# A helical minibinder and a coiled coil target, one side chain at a time

Our target was a coiled coil domain-containing protein from Betaproteobacteria: MSKKDEYFATMESQIKKWDTEVDKLRAKSEQAGAEARAKFDEQLKAMRASRDAANKKLQEMRAASESAWQHMQAGMDSAWTSMKNALDKASSQFKK

Our starting binder had 63 residues: SLEELKRDVEETKRELEEARRRLRRASPSRRSRADNAFIAAMFVYHIYKFLYFMEKDERERRQ

Structure prediction before any mutation:
């Protein structure tokens, strides 16, 4: 319908995909030795914190005025691309 | 390779530090863009650190 509605639907889909990919990383970390697991837990915690912050920004975009939405959209597009590219590299390295 | 991942970790660390500086300097009108950039940089950096440590652990387990 509106560009805002389409963009929000796309972002929700991406968040679900990120949740799945981060869960795969967690499962892989459990195959690692006990000494390495503490390092993985630190990284996983940080990834989840960033994902939670992205969710919060999505709710702010949902409530935003049309003029504020345009500013948020431009910055969010670049952020989404960077995060997607990193997840694609992680998926490729593990050969699903 | 491990060397490529180490390089990627250092590069994403620098990008995160720059994003953090931009967020601290951001005017109210730029705050949302700076916030988004910082969130993305945190996510990306920690993914690359995870990949680096996973590759390093895998190599050590093969030895």
């Amino acid at each position: 319908m509106s560009k805002k509605d389409e963009y929000f639907a796309t972002m929700e889909s991406q968040i679900k995909k990120w949740d799945t990919e981060v869960d795969k990383l967690r499962a892989k970390s459990e195959q690692a030795g006990a000494e390495a697991r503490a390092k993985f837990d630190e990284q996983l915690k940080a990834m989840r914190a960033s994902r939670d912050a992205a969710n919060k920004k999505l709710q702010e975009m949902r409530a935003a005025s049309e003029s504020a939405w345009q500013h948020m959209q431009a910055g969010m597009d670049s952020a989404w691309t960077s995060m997607k590219n990193a997840l694609d590299k992680a998926s490729s390295q593990f050969k699903k | 390779s491990l060397e490529e991942l180490k390089r990627d970790v250092e590069e994403t660390k620098r990008e995160l530090e720059e994003a953090r500086r931009r967020l601290r300097r951001a005017s109210p009108s730029r705050r949302s863009r700076a916030d988004n950039a910082f969130i993305a940089a945190m996510f990306v950096y920690h993914i690359y650190k995870f990949l680096y440590f996973m590759e390093k652990d895998e190599r050590e387990r093969r030895q």

Let's begin with the site, a largely helical, hydrophobic stretch of the target that ran from Leu25, Phe40 and Phe94, past Met47 and Met83, to Met76. Polar target residues, including Gln43, Lys57 and Lys89, lay alongside, and the binder met this surface with its second helix. Every structure and binding effect here was predicted by computer, and none was measured.

## Aspartate in place of Asn36

With aspartate in place of the binder's Asn36, predicted binding was sharply reduced from the start. Asparagine had rested against the target's Gly75 and Met76. The mutant could not be placed reliably, so its contacts offered no explanation.

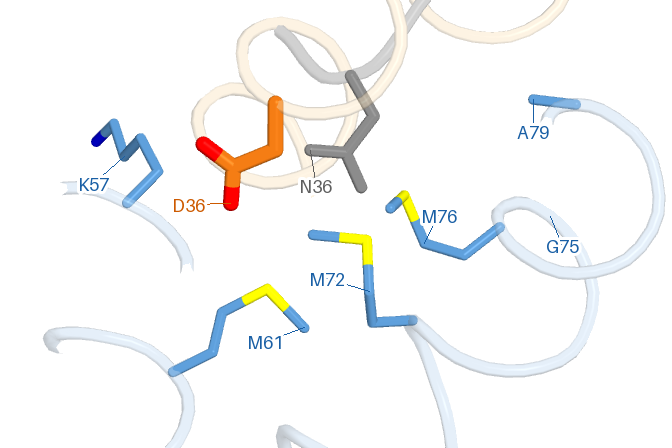
Aspartate (orange) in place of Asn36 (gray), with target residues including Lys57, Gly75 and Met76 in blue. Dashes in these pictures mark polar contacts in a single prediction; the text counts only contacts that most of the models share.

## Leucine in place of Phe53

Leucine in place of Phe53 was predicted to improve binding, and this design became the current lead. The ring had touched the target's Lys39 and Phe40; leucine kept Phe40, while binder Asp57 lost target Ala36. Perhaps a smaller hydrophobic group fitted more comfortably.

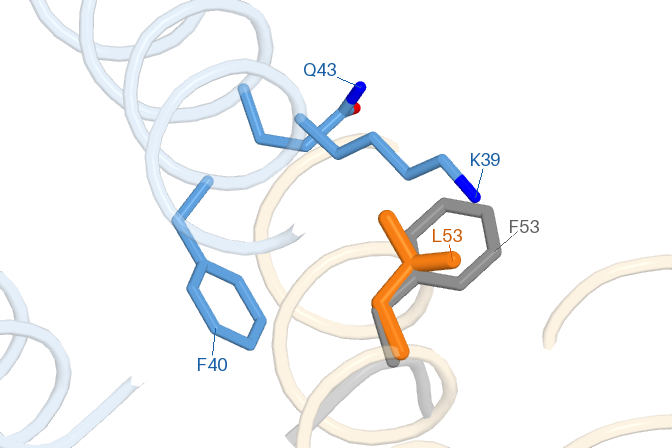
Leucine in place of Phe53, beside target Lys39, Phe40 and Gln43.

## Serine in place of Leu53

The design with serine in place of Leu53 was predicted to bind far more weakly than the current lead. No dependable bound arrangement emerged. A small, polar serine presumably could not cover the target's Phe40 as leucine had.

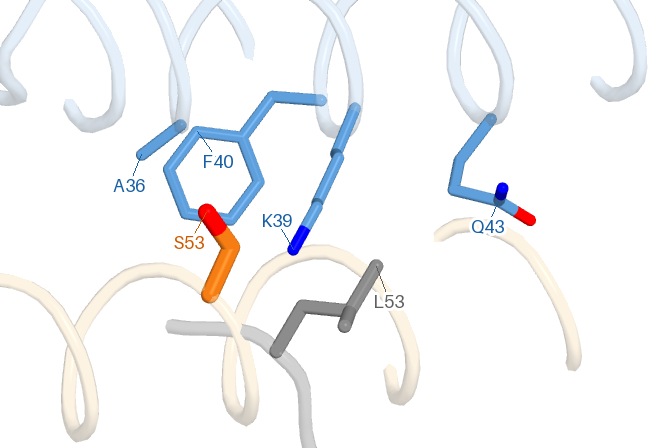
Serine in place of Leu53, overlaid on the earlier design's pose near target Lys39, Phe40 and Gln43.

## Leucine in place of Arg61

Leucine in place of Arg61 left predicted binding essentially unchanged. Neither side chain made lasting contact with the target, and arginine stayed.

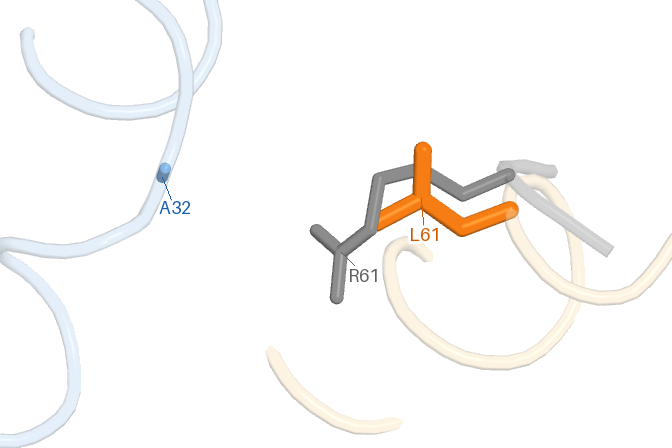
Leucine in place of Arg61, with target Ala32.

## Methionine in place of Phe50

Predicted binding was about the same with methionine in place of Phe50. The ring had lain among the target's Leu25, Ser29, Phe40, Gln43, Leu44 and Met47. Methionine reached all but Ser29, and binder Asp57 picked up target Phe40. A flexible hydrophobic chain could apparently stand in for the ring, but the mutation was not kept.

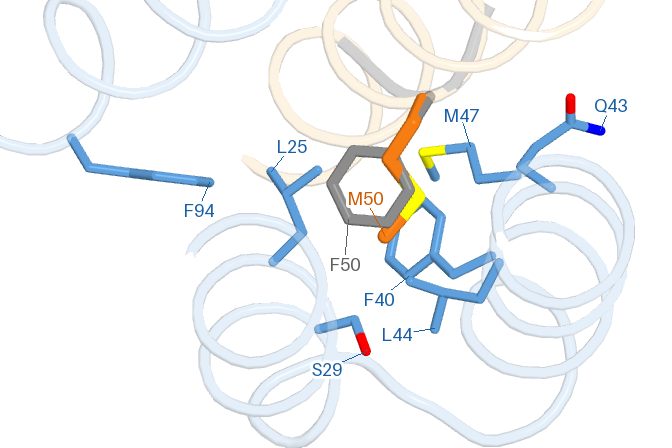
Methionine in place of Phe50, among target Leu25, Phe40, Leu44 and Met47.

## Serine in place of Ile39

Serine in place of Ile39 was predicted to impair binding. Isoleucine had nestled against the target's Ala53 and Ala54, whereas serine only grazed target Ser50 and Ala53. Alanines project very little, so the binder probably had to supply the hydrophobic bulk.

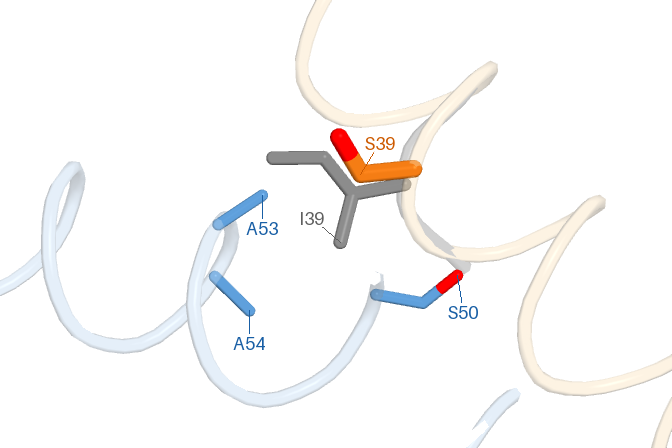
Serine in place of Ile39, facing target Ser50, Ala53 and Ala54.

## Phenylalanine in place of Ala40

Phenylalanine in place of Ala40 greatly reduced predicted binding. Alanine had sat against the target's Ala79 and Met83, and the mutant's placement was uncertain. The helices likely came too close here to admit a ring.

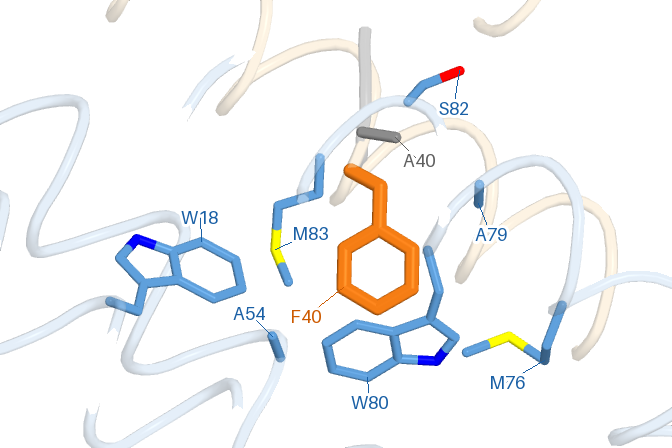
Phenylalanine in place of Ala40, near target Met76, Ala79 and Met83.

## Valine in place of Ile47

With valine in place of Ile47, the design was predicted to bind more tightly and took over as the current lead. Valine kept the target's Met47 and Ala86 but gave up its Leu87, and binder Leu51 lost target Gln93. Those losses alone did not explain the gain, though removing one carbon may have eased crowding.

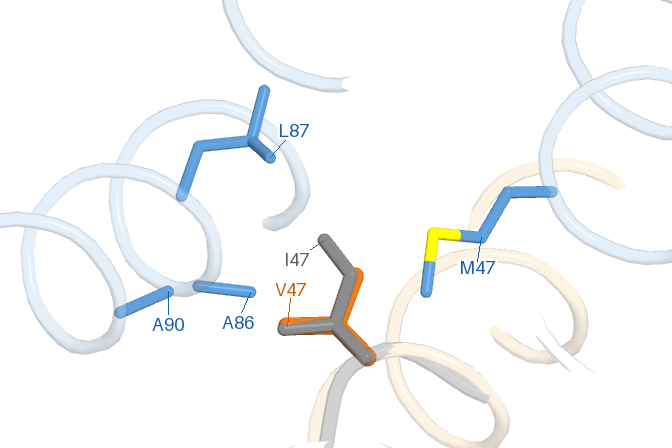
Valine in place of Ile47, beside target Met47, Ala86 and Leu87.

## Valine in place of Phe50

Valine in place of Phe50 was predicted to impair binding severely. Of the ring's target partners, only Gln43 remained. Binder Leu53 also lost target Gln43, while binder Leu51 regained target Gln93. Valine seemed too short to reach into the hydrophobic pocket.

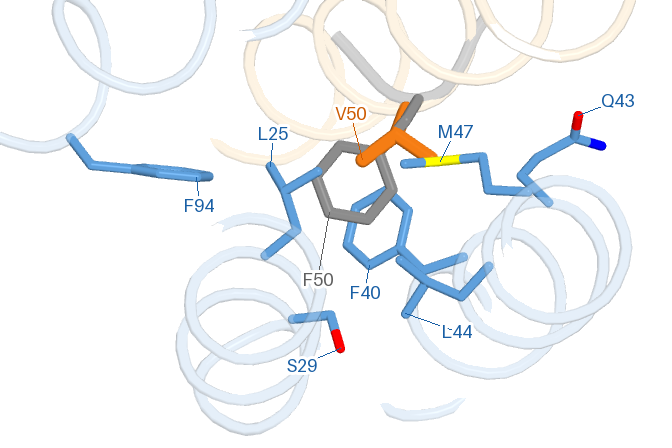
Valine in place of Phe50, with target Leu25, Phe40, Gln43 and Leu44.

## Tyrosine in place of His46

The design with tyrosine in place of His46 was predicted to bind much worse. Histidine had hydrogen-bonded to the target's Gln43 and leaned on its Ala46; tyrosine gave no trustworthy complex. Its longer ring may have been unable to preserve that geometry.

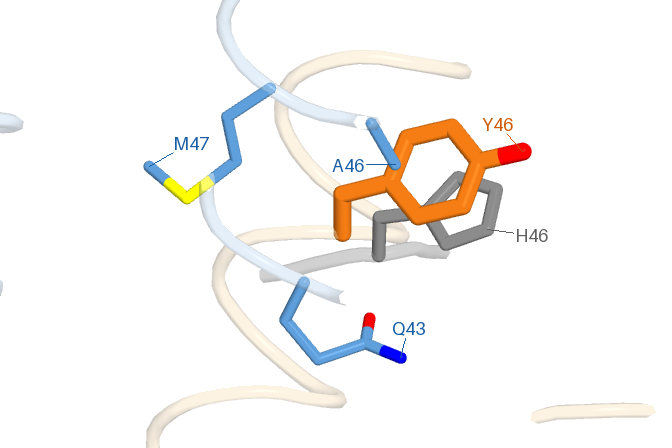
Tyrosine in place of His46, near target Gln43, Ala46 and Met47.

## Leucine in place of Phe50

Leucine in place of Phe50 improved predicted binding and joined Leu53 and Val47 in the current lead. It retained the target's Leu25, Phe40, Gln43 and Leu44, letting go of Ser29 and Met47, while binder Asp57 gained target Phe40. Branching one carbon farther out than valine, leucine plausibly combined enough reach with a snug fit.

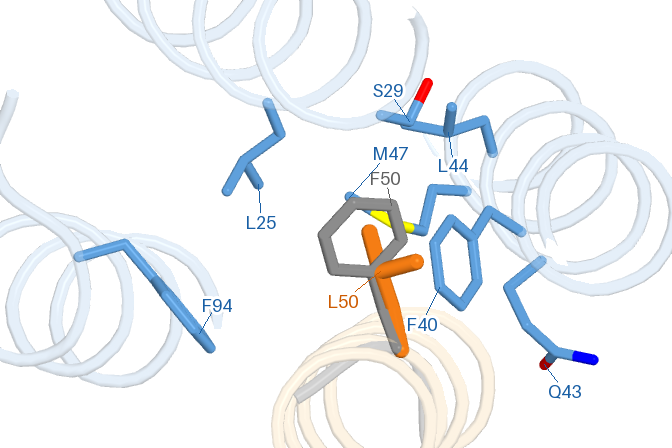
Leucine in place of Phe50, among target Leu25, Phe40, Gln43 and Leu44.

## Histidine in place of Leu50

With histidine in place of Leu50, predicted binding was reduced. Yet histidine kept all of leucine's partners and added target Met47. Elsewhere, binder Asp8 formed a salt bridge with target Lys89, binder Ile39 reached target Ser50, and binder Asp57 lost target Phe40. Burying a polar ring may have cost more than the new contacts repaid.

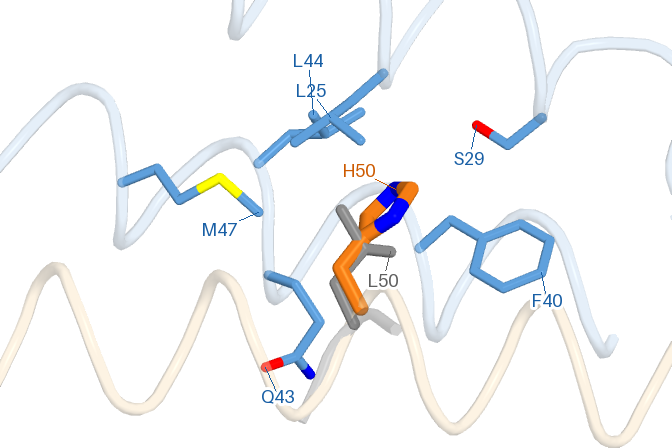
Histidine in place of Leu50, among target Leu25, Phe40, Leu44 and Met47.

## Aspartate in place of Asn36, in a new background

Aspartate in place of Asn36, now made in the current lead, left predicted binding about the same and was not kept. Asparagine had touched only target Met76 here. Aspartate preserved that contact, hydrogen-bonded to the same residue's backbone, met target Gly75 and formed a salt bridge with target Lys57.

Nearby, binder Ser32 gained a backbone hydrogen bond with that lysine, while binder Asp35 stopped packing against it. The gains may simply have offset the cost of partly burying a charge. Recall the steep predicted loss from this mutation earlier: its effect depended on the rest of the binder.

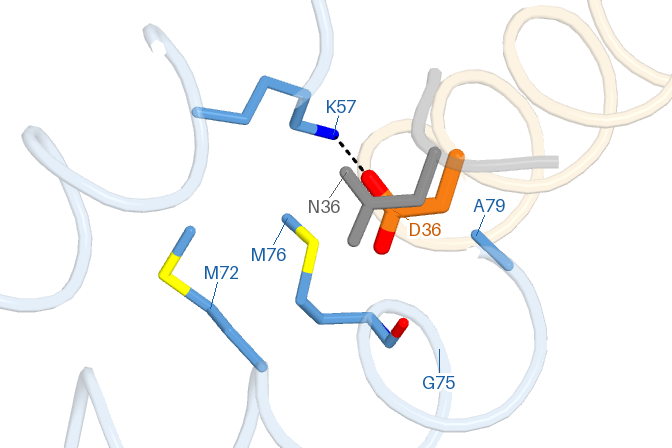
Aspartate in place of Asn36, near target Lys57, Gly75 and Met76.

## Asparagine in place of Ser32

Asparagine in place of Ser32 made no real difference to predicted binding, so serine stayed. Both touched the target's Met72, and asparagine added a hydrogen bond to its Lys57. Binder Leu53 and Met54 also gained target Lys39 and Leu25, respectively. At the edge of an interface, competition from water can leave a hydrogen bond worth little.

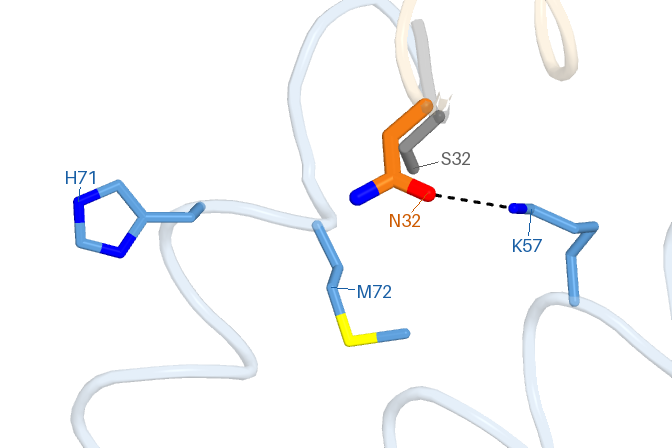
Asparagine in place of Ser32, beside target Lys57, His71 and Met72.

## Threonine in place of Leu50

Threonine in place of Leu50 gave a design predicted to bind far more weakly. It traded all of leucine's partners for target Met47 alone, and binder Asp57 lost target Phe40, although binder Met54 reached target Leu25. Short like valine, and polar too, threonine probably left the pocket underfilled.

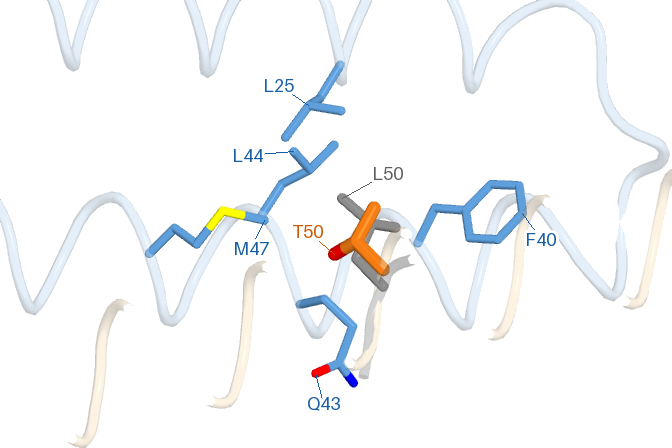
Threonine in place of Leu50, with target Leu25, Phe40, Leu44 and Met47.

## Tryptophan in place of Asp57

Tryptophan in place of Asp57 was predicted to impair binding. Aspartate had touched only the target's Phe40, while tryptophan also spread over its Gln31, Ala32 and Ala36. The footprint grew, so these contacts did not account for the loss.

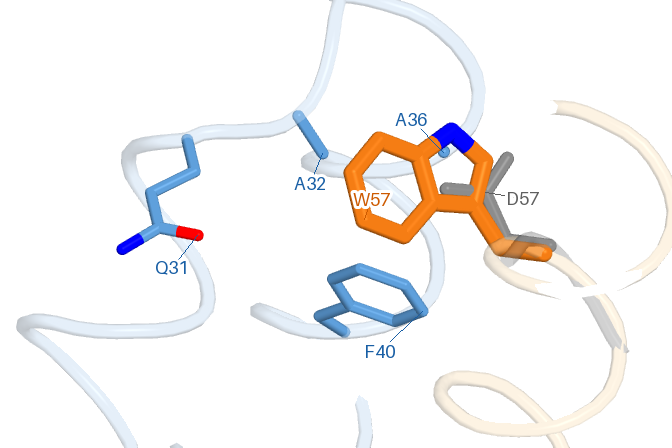
Tryptophan in place of Asp57, beside target Gln31, Ala32, Ala36 and Phe40.

## Histidine in place of Leu51

Predicted binding was greatly reduced by histidine in place of Leu51. Leucine had lain against the target's Lys89, Ala90 and Phe94, and the mutant could not be positioned with confidence. A polar ring was presumably a poor match for that mostly nonpolar patch.

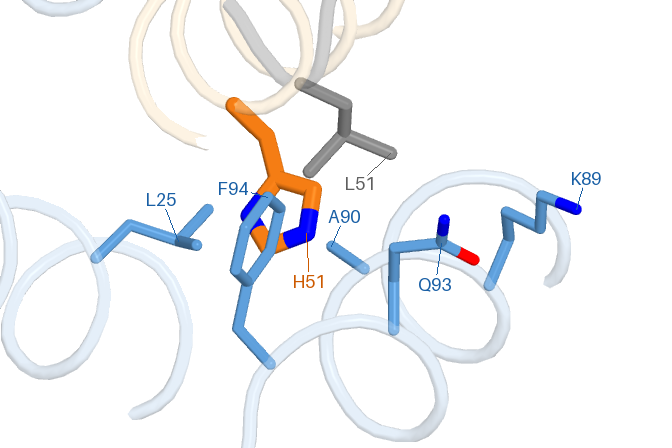
Histidine in place of Leu51, overlaid on the earlier design's pose near target Lys89, Ala90 and Phe94.

## Leucine in place of Ala40

With leucine in place of Ala40, the design was predicted to bind much worse. Alanine's fit against target Ala79 and Met83 gave way to an uncertain complex. As with phenylalanine, lack of room was the likely reason.

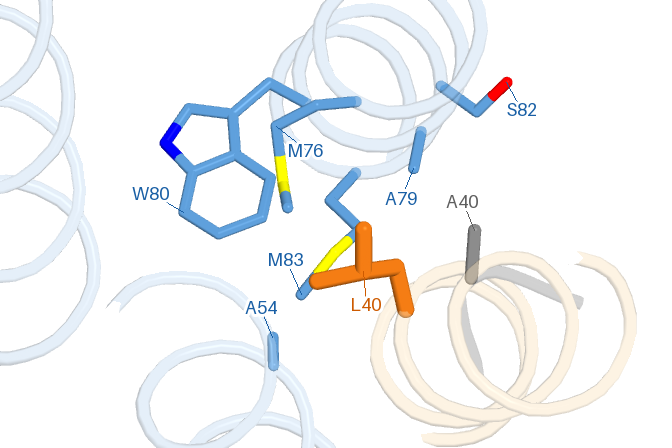
Leucine in place of Ala40, overlaid on the earlier design's pose near target Ala79 and Met83.

## Phenylalanine in place of Asp57

Phenylalanine in place of Asp57 was predicted to impair binding heavily. Aspartate had bordered the target's Phe40, but the mutant had no reliable placement to compare. Together with tryptophan, it suggested that aromatic rings suited this position poorly.

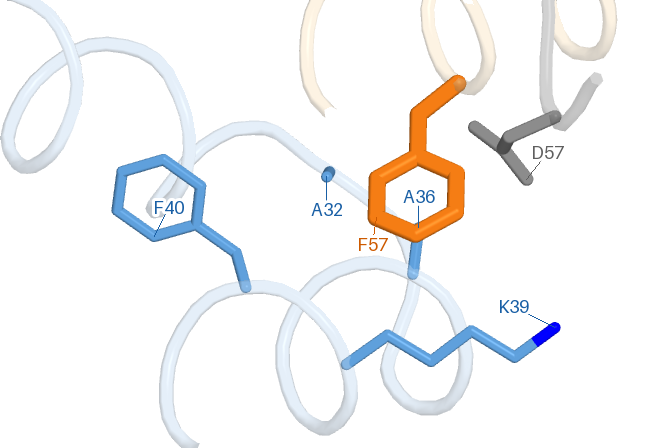
Phenylalanine in place of Asp57, near target Ala36, Lys39 and Phe40.

## What this target wanted from a binder

The best design overall carried leucine in place of Phe53, valine in place of Ile47 and leucine in place of Phe50. It was predicted to bind far more tightly than the start.

Its sequence was: SLEELKRDVEETKRELEEARRRLRRASPSRRSRADNAFIAAMFVYHVYKLLYLMEKDERERRQ

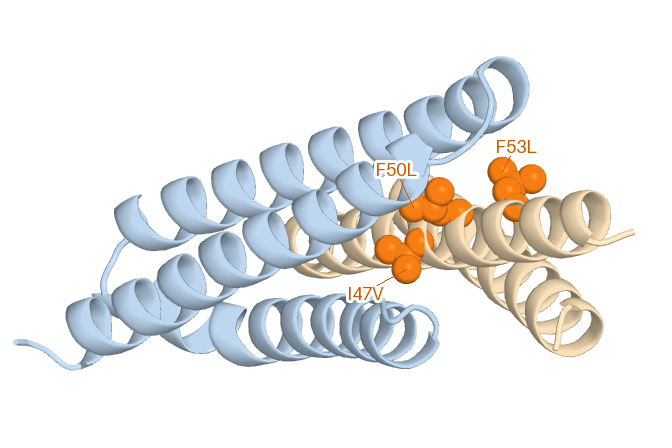
The whole final complex, with the target in pale blue, the binder in pale orange and the side chains that differ from the start as orange spheres.

So what did the predictions favor? They favored a hydrophobic helical face built from the binder's Ile39, Ala40, Phe43, Val44, Val47, Leu50, Leu51, Leu53 and Met54, although Phe43, Val44 and Met54 were never varied. Beside it, binder His46 hydrogen-bonded to target Gln43, and binder Asp35, also untested, paired with target Lys57.

On that face, the predictions preferred a tiny side chain at binder position 40, valine over isoleucine at 47, and leucine over phenylalanine at 50 and 53. They argued against bulk at 40, short branched residues at 50, polar replacements at 39, 50, 51 and 53, tyrosine at 46, and aromatic rings at 57. Extra polar bonds from 32 and 36 brought no clear predicted gain. Above all, the predictions favored hydrophobic side chains just large enough to reach the target.